The binder covers a mostly helical surface on a toxin from Sphingomonadaceae. Leucine, isoleucine, valine and methionine side chains form a nonpolar stretch there, bordered by arginines, glutamines and acidic residues. The binder is a 93-residue minibinder that faces it with its second and third helices. All structures and outcomes here come from computational prediction, not measurement, and real binding may differ.

Target sequence: MPKIRLTVAARQDLIAIQDHGLEYFGLEAVRVHMQGFERIFALLRTHPAAGEARPDYGDGIRAFSHRPHRVLYHVGEQTILILRILHSAMDAPSALGRRP

Starting binder: MTKKEVLKLFEELIAAIDDTLAKYGHQMTKKLRIQVESLDFNAKMQYRILKNADSDDPDDIKAFEQAAKKLIRIFDKLLPMFAEEIRTGAALQ

This is the structural model for those sequences.
């Protein structure tokens, strides 16, 4: 089973999501939302192709929705690399560094 | 702080939360217990993410240090609320 790995950017995305949630929605809401991310990571370990292929975001990139966010990831042989966790309003190509 | 020191900060927080739940959880209101359990989960998740990180990027470690301190501040605020609920809960029951 592949291991879940988060980029520095993805770890920073999670901290920011948690901080925002704590400020505006409260501790329980943050817990529920973060549990959703953990369930998605577990799902991707067993079903790496569960996310939608998004070649418009870059070669080999897949996206899995967890509203209002989406998990952008790449499937390797031994690793599922979580690239970013972005709000759906964000421009994924810009966040991935594909557009200046 | 170093990655090891930040991990220890999380470990001490988690132990304090878990001990509080074990000793006093049955005396908490449902609302307060949910808050304390939610804090426990959030701390454990951040801990696991930092512990399993592949690199020791100083900016990454600093961000987790600040996150740990924020969760500690929240825990410190929850404990006085628990004591107050015991005082007022006894009067209301």
């Amino acid at each position: 089973m592949p291991k879940i790995r988060l980029t520095v950017a993805a770890r920073q995305d999670l901290i920011a999501i948690q901080d925002h949630g704590l400020e505006y929605f409260g501790l329980e809401a943050v817990r529920v939302h973060m549990q959703g991310f953990e369930r998605i990571f577990a799902l991707l370990r067993t079903h790496p192709a569960a996310g939608e292929a998004r070649p418009d975001y870059g070669d080999g990139i897949r996206a899995f929705s967890h509203r209002p966010h989406r998990v952008l990831y790449h499937v390797g042989e031994q690793t599922i690399l979580i690239l970013r966790i972005l709000h759906s309003a964000m421009d994924a190509p810009s966040a991935l560094g594909r557009r200046p | 702080m170093t990655k090891k020191e930040v991990l220890k900060l999380f470990e001490e927080l988690i132990a304090a939360i878990d001990d509080t739940l074990a000793k006093y959880g049955h005396q908490m209101t449902k609302k307060l217990r949910i808050q304390v359990e939610s804090l426990d989960f959030n701390a454990k998740m951040q801990y696991r993410i930092l512990k399993n990180a592949d690199s020791d990027d100083p900016d990454d470690i600093k961000a987790f240090e600040q996150a740990a301190k924020k969760l500690i501040r929240i825990f410190d605020k929850l404990l006085p609320m628990f004591a107050e609920e015991i005082r007022t809960g006894a009067a209301l029951q």

Each mutant is made from and compared with the reference, the best design so far, which at first is the starting binder.

## Tyrosine at 52

The first replacement is N to Y at position 52, where the end of helix 2 only grazes the target's R5. The predicted effect is strongly negative. No reliable binding arrangement emerges. The ring may be too bulky here, though the faint original contact explains little.

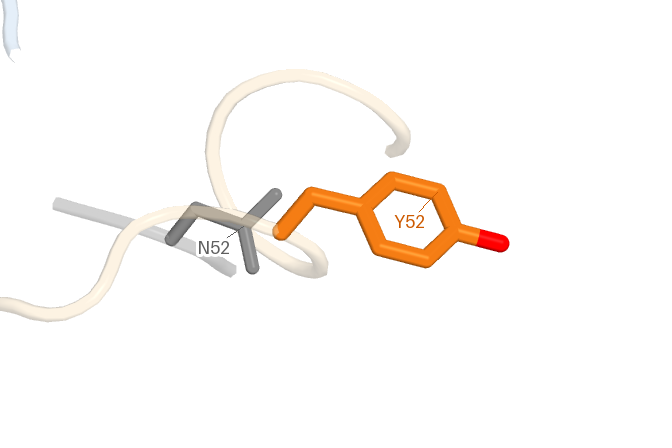
N to Y at position 52, old side chain gray and new one orange; target residues, blue in close-ups, are too distant to appear. The close-ups each come from a single predicted structure, whose polar contacts are dashed; the discussion ignores those that don't recur across predictions.

## Valine at 64

F64 in helix 3 rests against the target's R11 and I15. Changing F to V at position 64 is computed to be unfavorable. Valine reaches only I15, and the binder's A53 also loses R11, suggesting that the large ring helps seat this arginine.

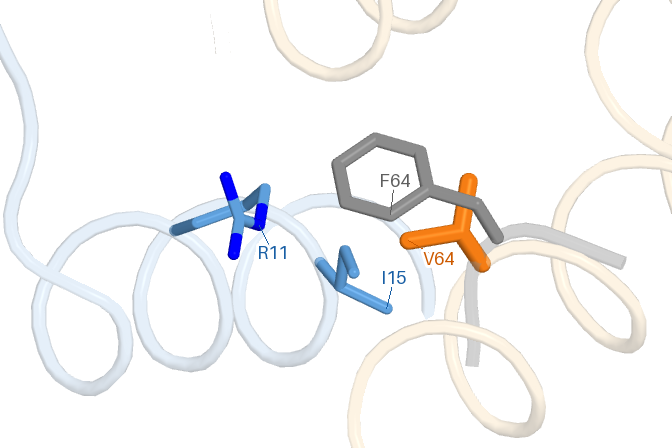
F to V at position 64, with target R11 and I15.

## Leucine at 60

D to L at position 60, in helix 3, replaces a residue that forms a salt bridge with the target's R11 and a hydrogen bond with its Q12. The predicted effect is markedly negative, and the binder's placement becomes uncertain. Both polar links are forfeited, although a poor fit of the forked side chain may be the cause.

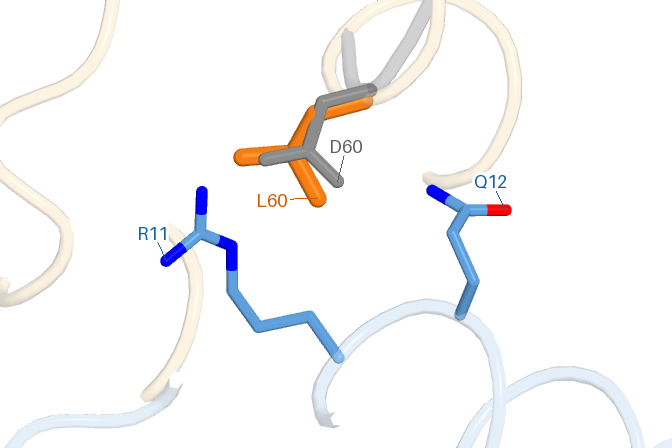
D to L at position 60, overlaid on the reference pose with target R11 and Q12.

## Methionine at 60

The same aspartate, paired with the target's R11 and Q12, now changes from D to M at position 60. This is computed to be favorable, and the mutant becomes the reference. Methionine lies against the target's V8, R11 and Q12. The binder's Q46 and A67 also meet target I15, and its I49 backbone bonds to R11. A flexible, unbranched chain probably follows this surface as leucine cannot, repaying the lost salt bridge.

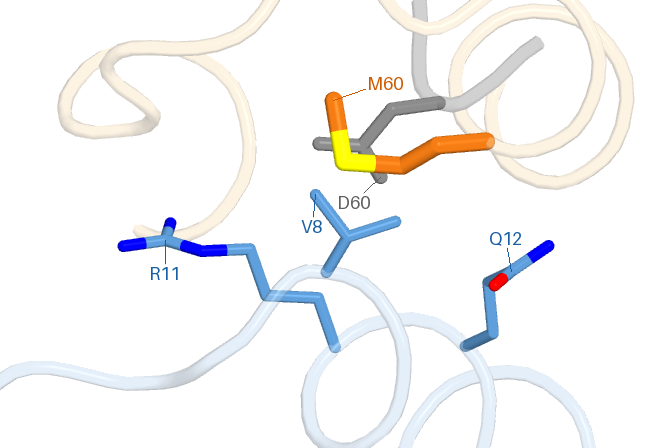
D to M at position 60, with target V8, R11 and Q12.

## Leucine at 41

The binder's F41, in helix 2, spans the target's R31, M34, Q35 and E38. For F to L at position 41, the predicted effect is large and negative. The complex is no longer modelled with confidence, perhaps because leucine lacks the broad, flat face needed to cover this patch.

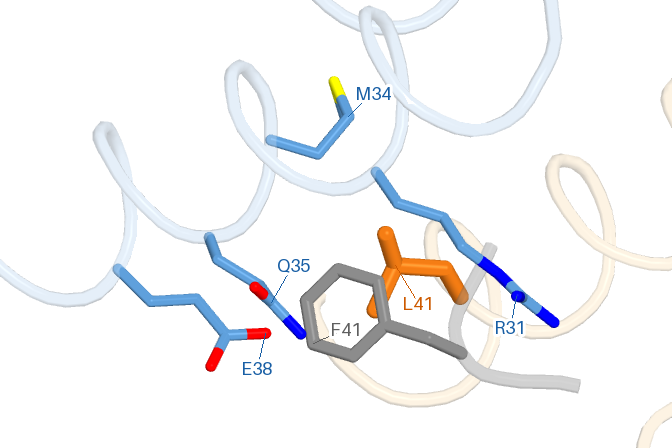
F to L at position 41, with target R31, M34, Q35 and E38.

## Glutamate at 42

N to E at position 42 alters a helix 2 residue that lightly brushes the target's Q18, L22, L27, V30, R31 and M34. The mutant is computed to be highly unfavorable and has no dependable pose. A longer, charged side chain is probably costly to bury in this largely nonpolar hollow.

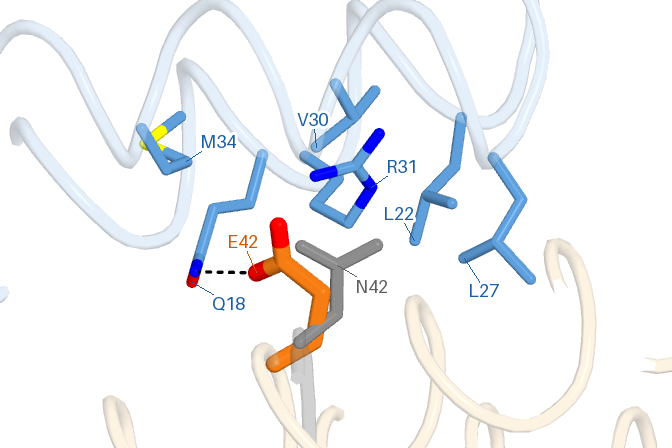
N to E at position 42, with target Q18, L22, L27, V30, R31 and M34.

## Tryptophan at 49

I49 in helix 2 leans on the target's R11 and bonds to it through the binder's backbone. With I to W at position 49, the predicted effect is negative. The backbone bond survives and the ring reaches the target's L6, L14 and F41, while binder N42 gains a hydrogen bond to target Q18. However, position 49 stops packing against R11, and the binder's own F41 loses target E38, so the bulk may shift the helix.

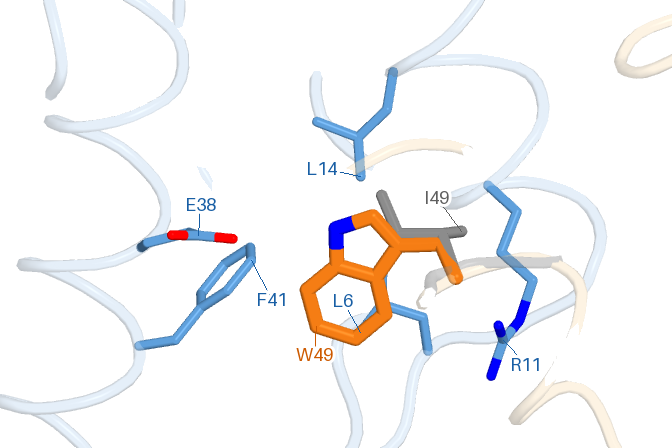
I to W at position 49, with target L6, R11, L14, E38 and F41.

## Glutamine at 53

A to Q at position 53 enlarges a loop residue that touches the target's R11. This is computed to be strongly unfavorable. Glutamine still touches R11, so the contacts do not explain the result.

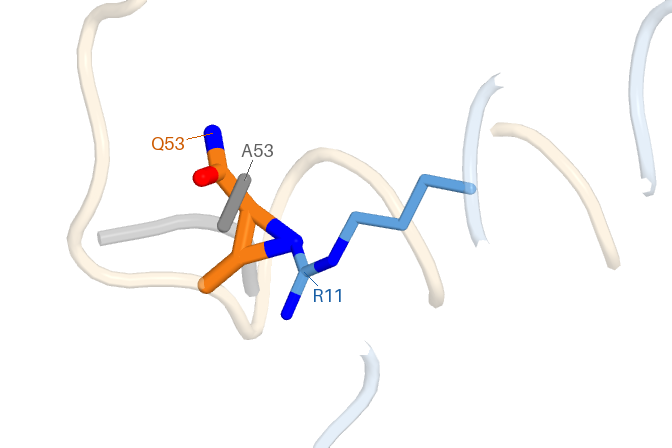
A to Q at position 53, with target R11.

## Tyrosine at 70

K70 in helix 3 forms salt bridges with the target's D19 and E23 and lies along its L22. The predicted effect of K to Y at position 70 is sharply negative, with no trustworthy placement. This acidic edge likely suits a flexible, positive side chain better than a neutral ring.

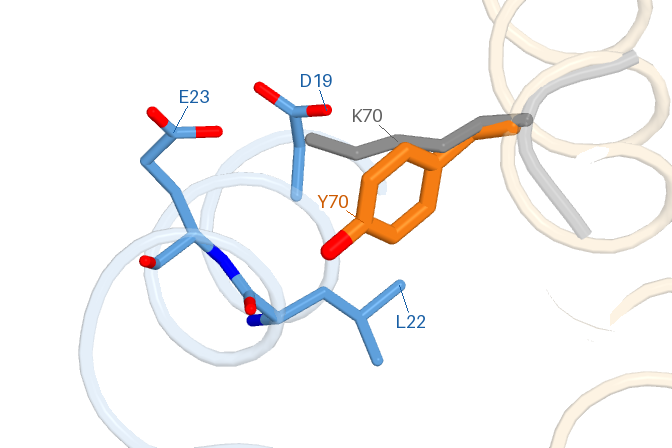
K to Y at position 70, overlaid on the reference pose with target D19, L22 and E23.

## Alanine at 64

F to A at position 64 leaves a methyl group where the ring meets the target's R11 and I15. The replacement is computed to be very unfavorable, and the binding arrangement is unresolved. Together with the valine mutant, this suggests that the penalty grows as the side chain shrinks.

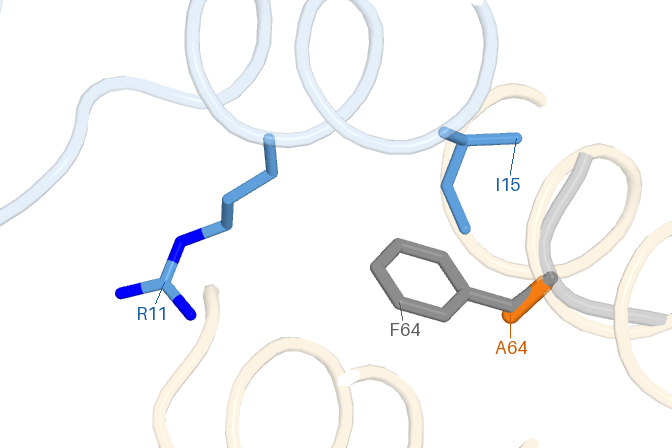
F to A at position 64, overlaid on the reference pose with target R11 and I15.

## Proline at 39

The binder's L39 sits against the target's L27. Changing L to P at position 39 has a strongly negative predicted effect. No convincing complex results, plausibly because proline lacks the backbone hydrogen that helix 2 needs and also shortens a nonpolar side chain.

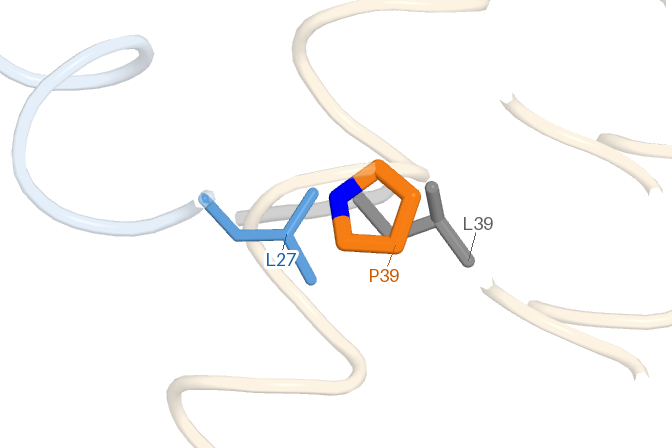
L to P at position 39, overlaid on the reference pose with target L27.

## Asparagine at 49

I to N at position 49 puts an amide where isoleucine leans on the target's R11. The predicted effect is positive, and N49 joins M60 in the reference. Asparagine keeps the existing contacts and adds hydrogen bonds to both the side chain and backbone of R11. The binder's N52 backbone also bonds to R11, and its N42 settles against target V30 and R31. A compact group that both donates and accepts hydrogen bonds seems well matched here.

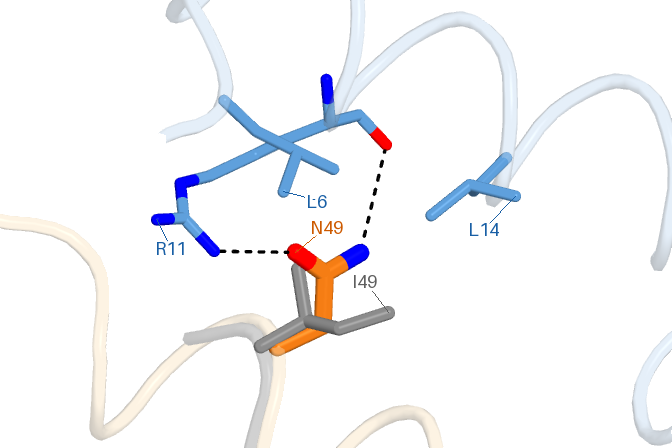
I to N at position 49, with target L6, R11 and L14.

## Tyrosine at 41

F to Y at position 41 adds a hydroxyl to the ring covering the target's R31, M34, Q35 and E38. The predicted effect is essentially neutral, so the reference keeps phenylalanine. Tyrosine trades packing against E38 for a hydrogen bond to it, while the binder's Q35 loses target L27. The aromatic face appears to be what matters.

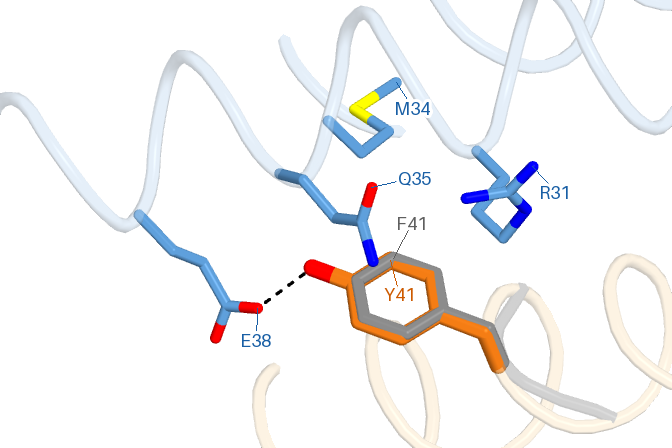
F to Y at position 41, with target R31, M34, Q35 and E38.

## Glutamine at 38

S38 in helix 2 nestles against the target's L27 and R31, with a hydrogen bond to the latter. Replacing it, S to Q at position 38, is computed to be highly unfavorable. The binder cannot be placed reliably, probably because the helices approach too closely to admit a longer side chain.

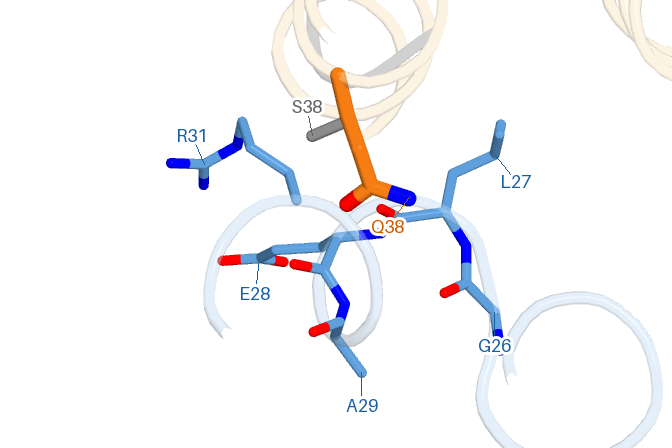
S to Q at position 38, overlaid on the reference pose near target L27, E28 and R31.

## Aspartate at 49

N to D at position 49 turns the amide bonded to the target's R11 into a carboxylate. The predicted effect is strongly negative, leaving the pose in doubt. Although its charge complements arginine, aspartate cannot donate a hydrogen bond to the R11 backbone and may be costly to bury.

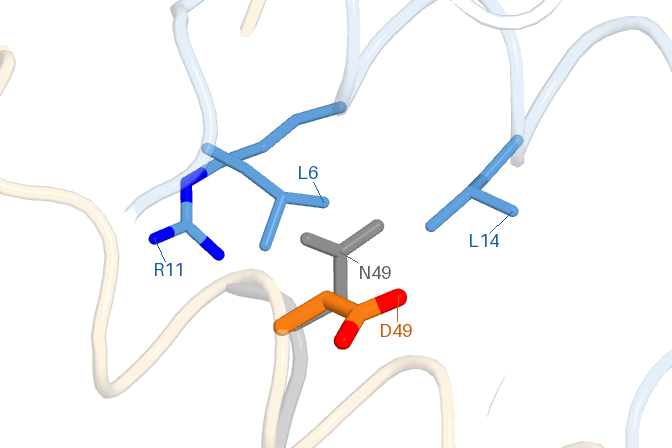
N to D at position 49, overlaid on the reference pose with target L6, R11 and L14.

## Leucine at 52

The binder's N52 now bonds through its backbone to the target's R11. The replacement N to L at position 52 is computed to be very unfavorable. Leucine scarcely reaches R11, and binder N42 loses its links to target L27, V30 and R31, though binder A63 and K70 gain packing against target I15 and D19. Given the tyrosine result, asparagine may support the shape of this helix end.

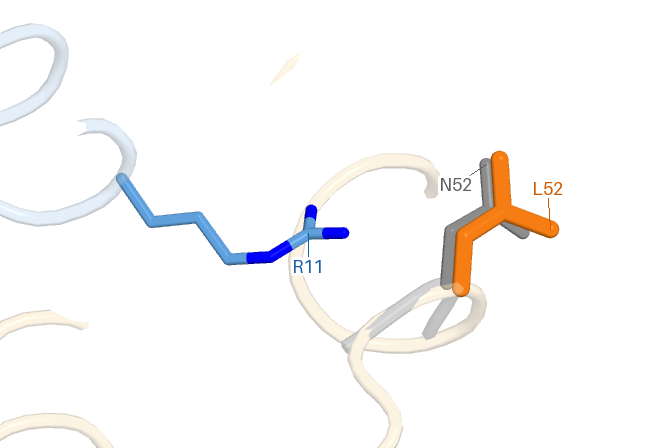
N to L at position 52, with target R11.

## Phenylalanine at 45

M45 in helix 2 contacts the target's L14, M34 and E38. For M to F at position 45, the predicted effect is positive, and the mutant becomes the reference. The ring keeps the same partners and may fill the space among them better. Binder Q46 gains a hydrogen bond to the target's L14 backbone, although A67 loses target I15 and K70 its salt bridge with target D19.

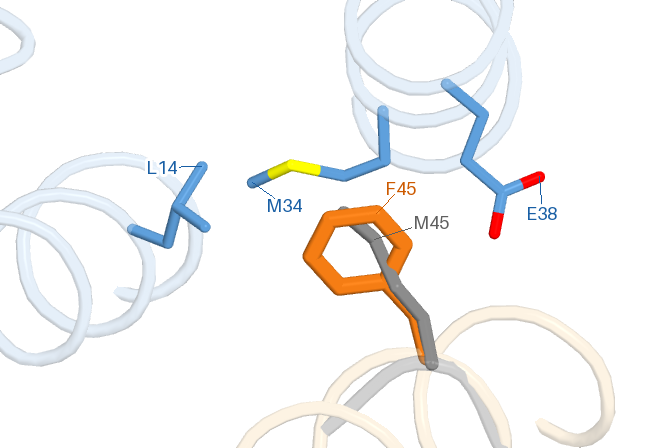
M to F at position 45, with target L14, M34 and E38.

## What the target favors

The best design combines D to M at position 60, I to N at position 49 and M to F at position 45. It is computed to be far more favorable than the start, with a confidently modelled interface.

Final binder: MTKKEVLKLFEELIAAIDDTLAKYGHQMTKKLRIQVESLDFNAKFQYRNLKNADSDDPDMIKAFEQAAKKLIRIFDKLLPMFAEEIRTGAALQ

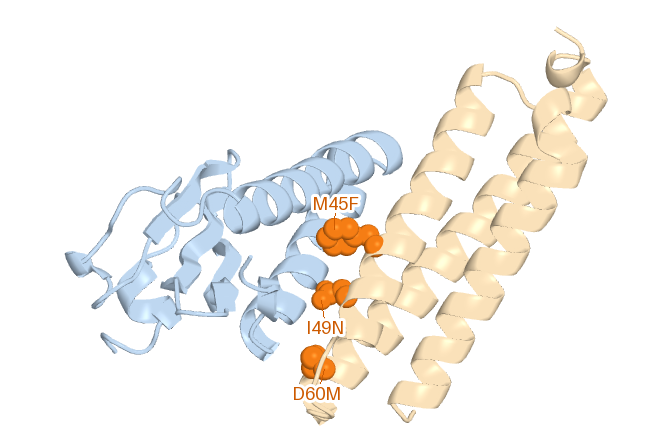
The final complex, with the target pale blue, the binder pale orange and side chains that differ from the start as orange spheres.

Along the binder's helix 2, the predictions favor aromatic rings over the target's M34: F or Y at 41 and F at 45. Near target L27 and R31, they favor a small S38, a nonpolar L39 and a neutral, compact N42. Around target R11, they prefer an amide at 49 for hydrogen bonding, with flexible methionine at 60 and a large ring at 64 for packing. The binder's N52 and A53 are best kept, as is K70 beside the acidic edge.

The predictions disfavor extra bulk at 38, 49, 52 and 53, acidic groups at 42 and 49, and smaller side chains at 41 and 64. They also weigh against proline at 39, leucine at 60 and tyrosine at 70. Close chemical relatives can fare very differently on this surface, where shape and hydrogen-bonding pattern appear to count as much as charge or hydrophobicity.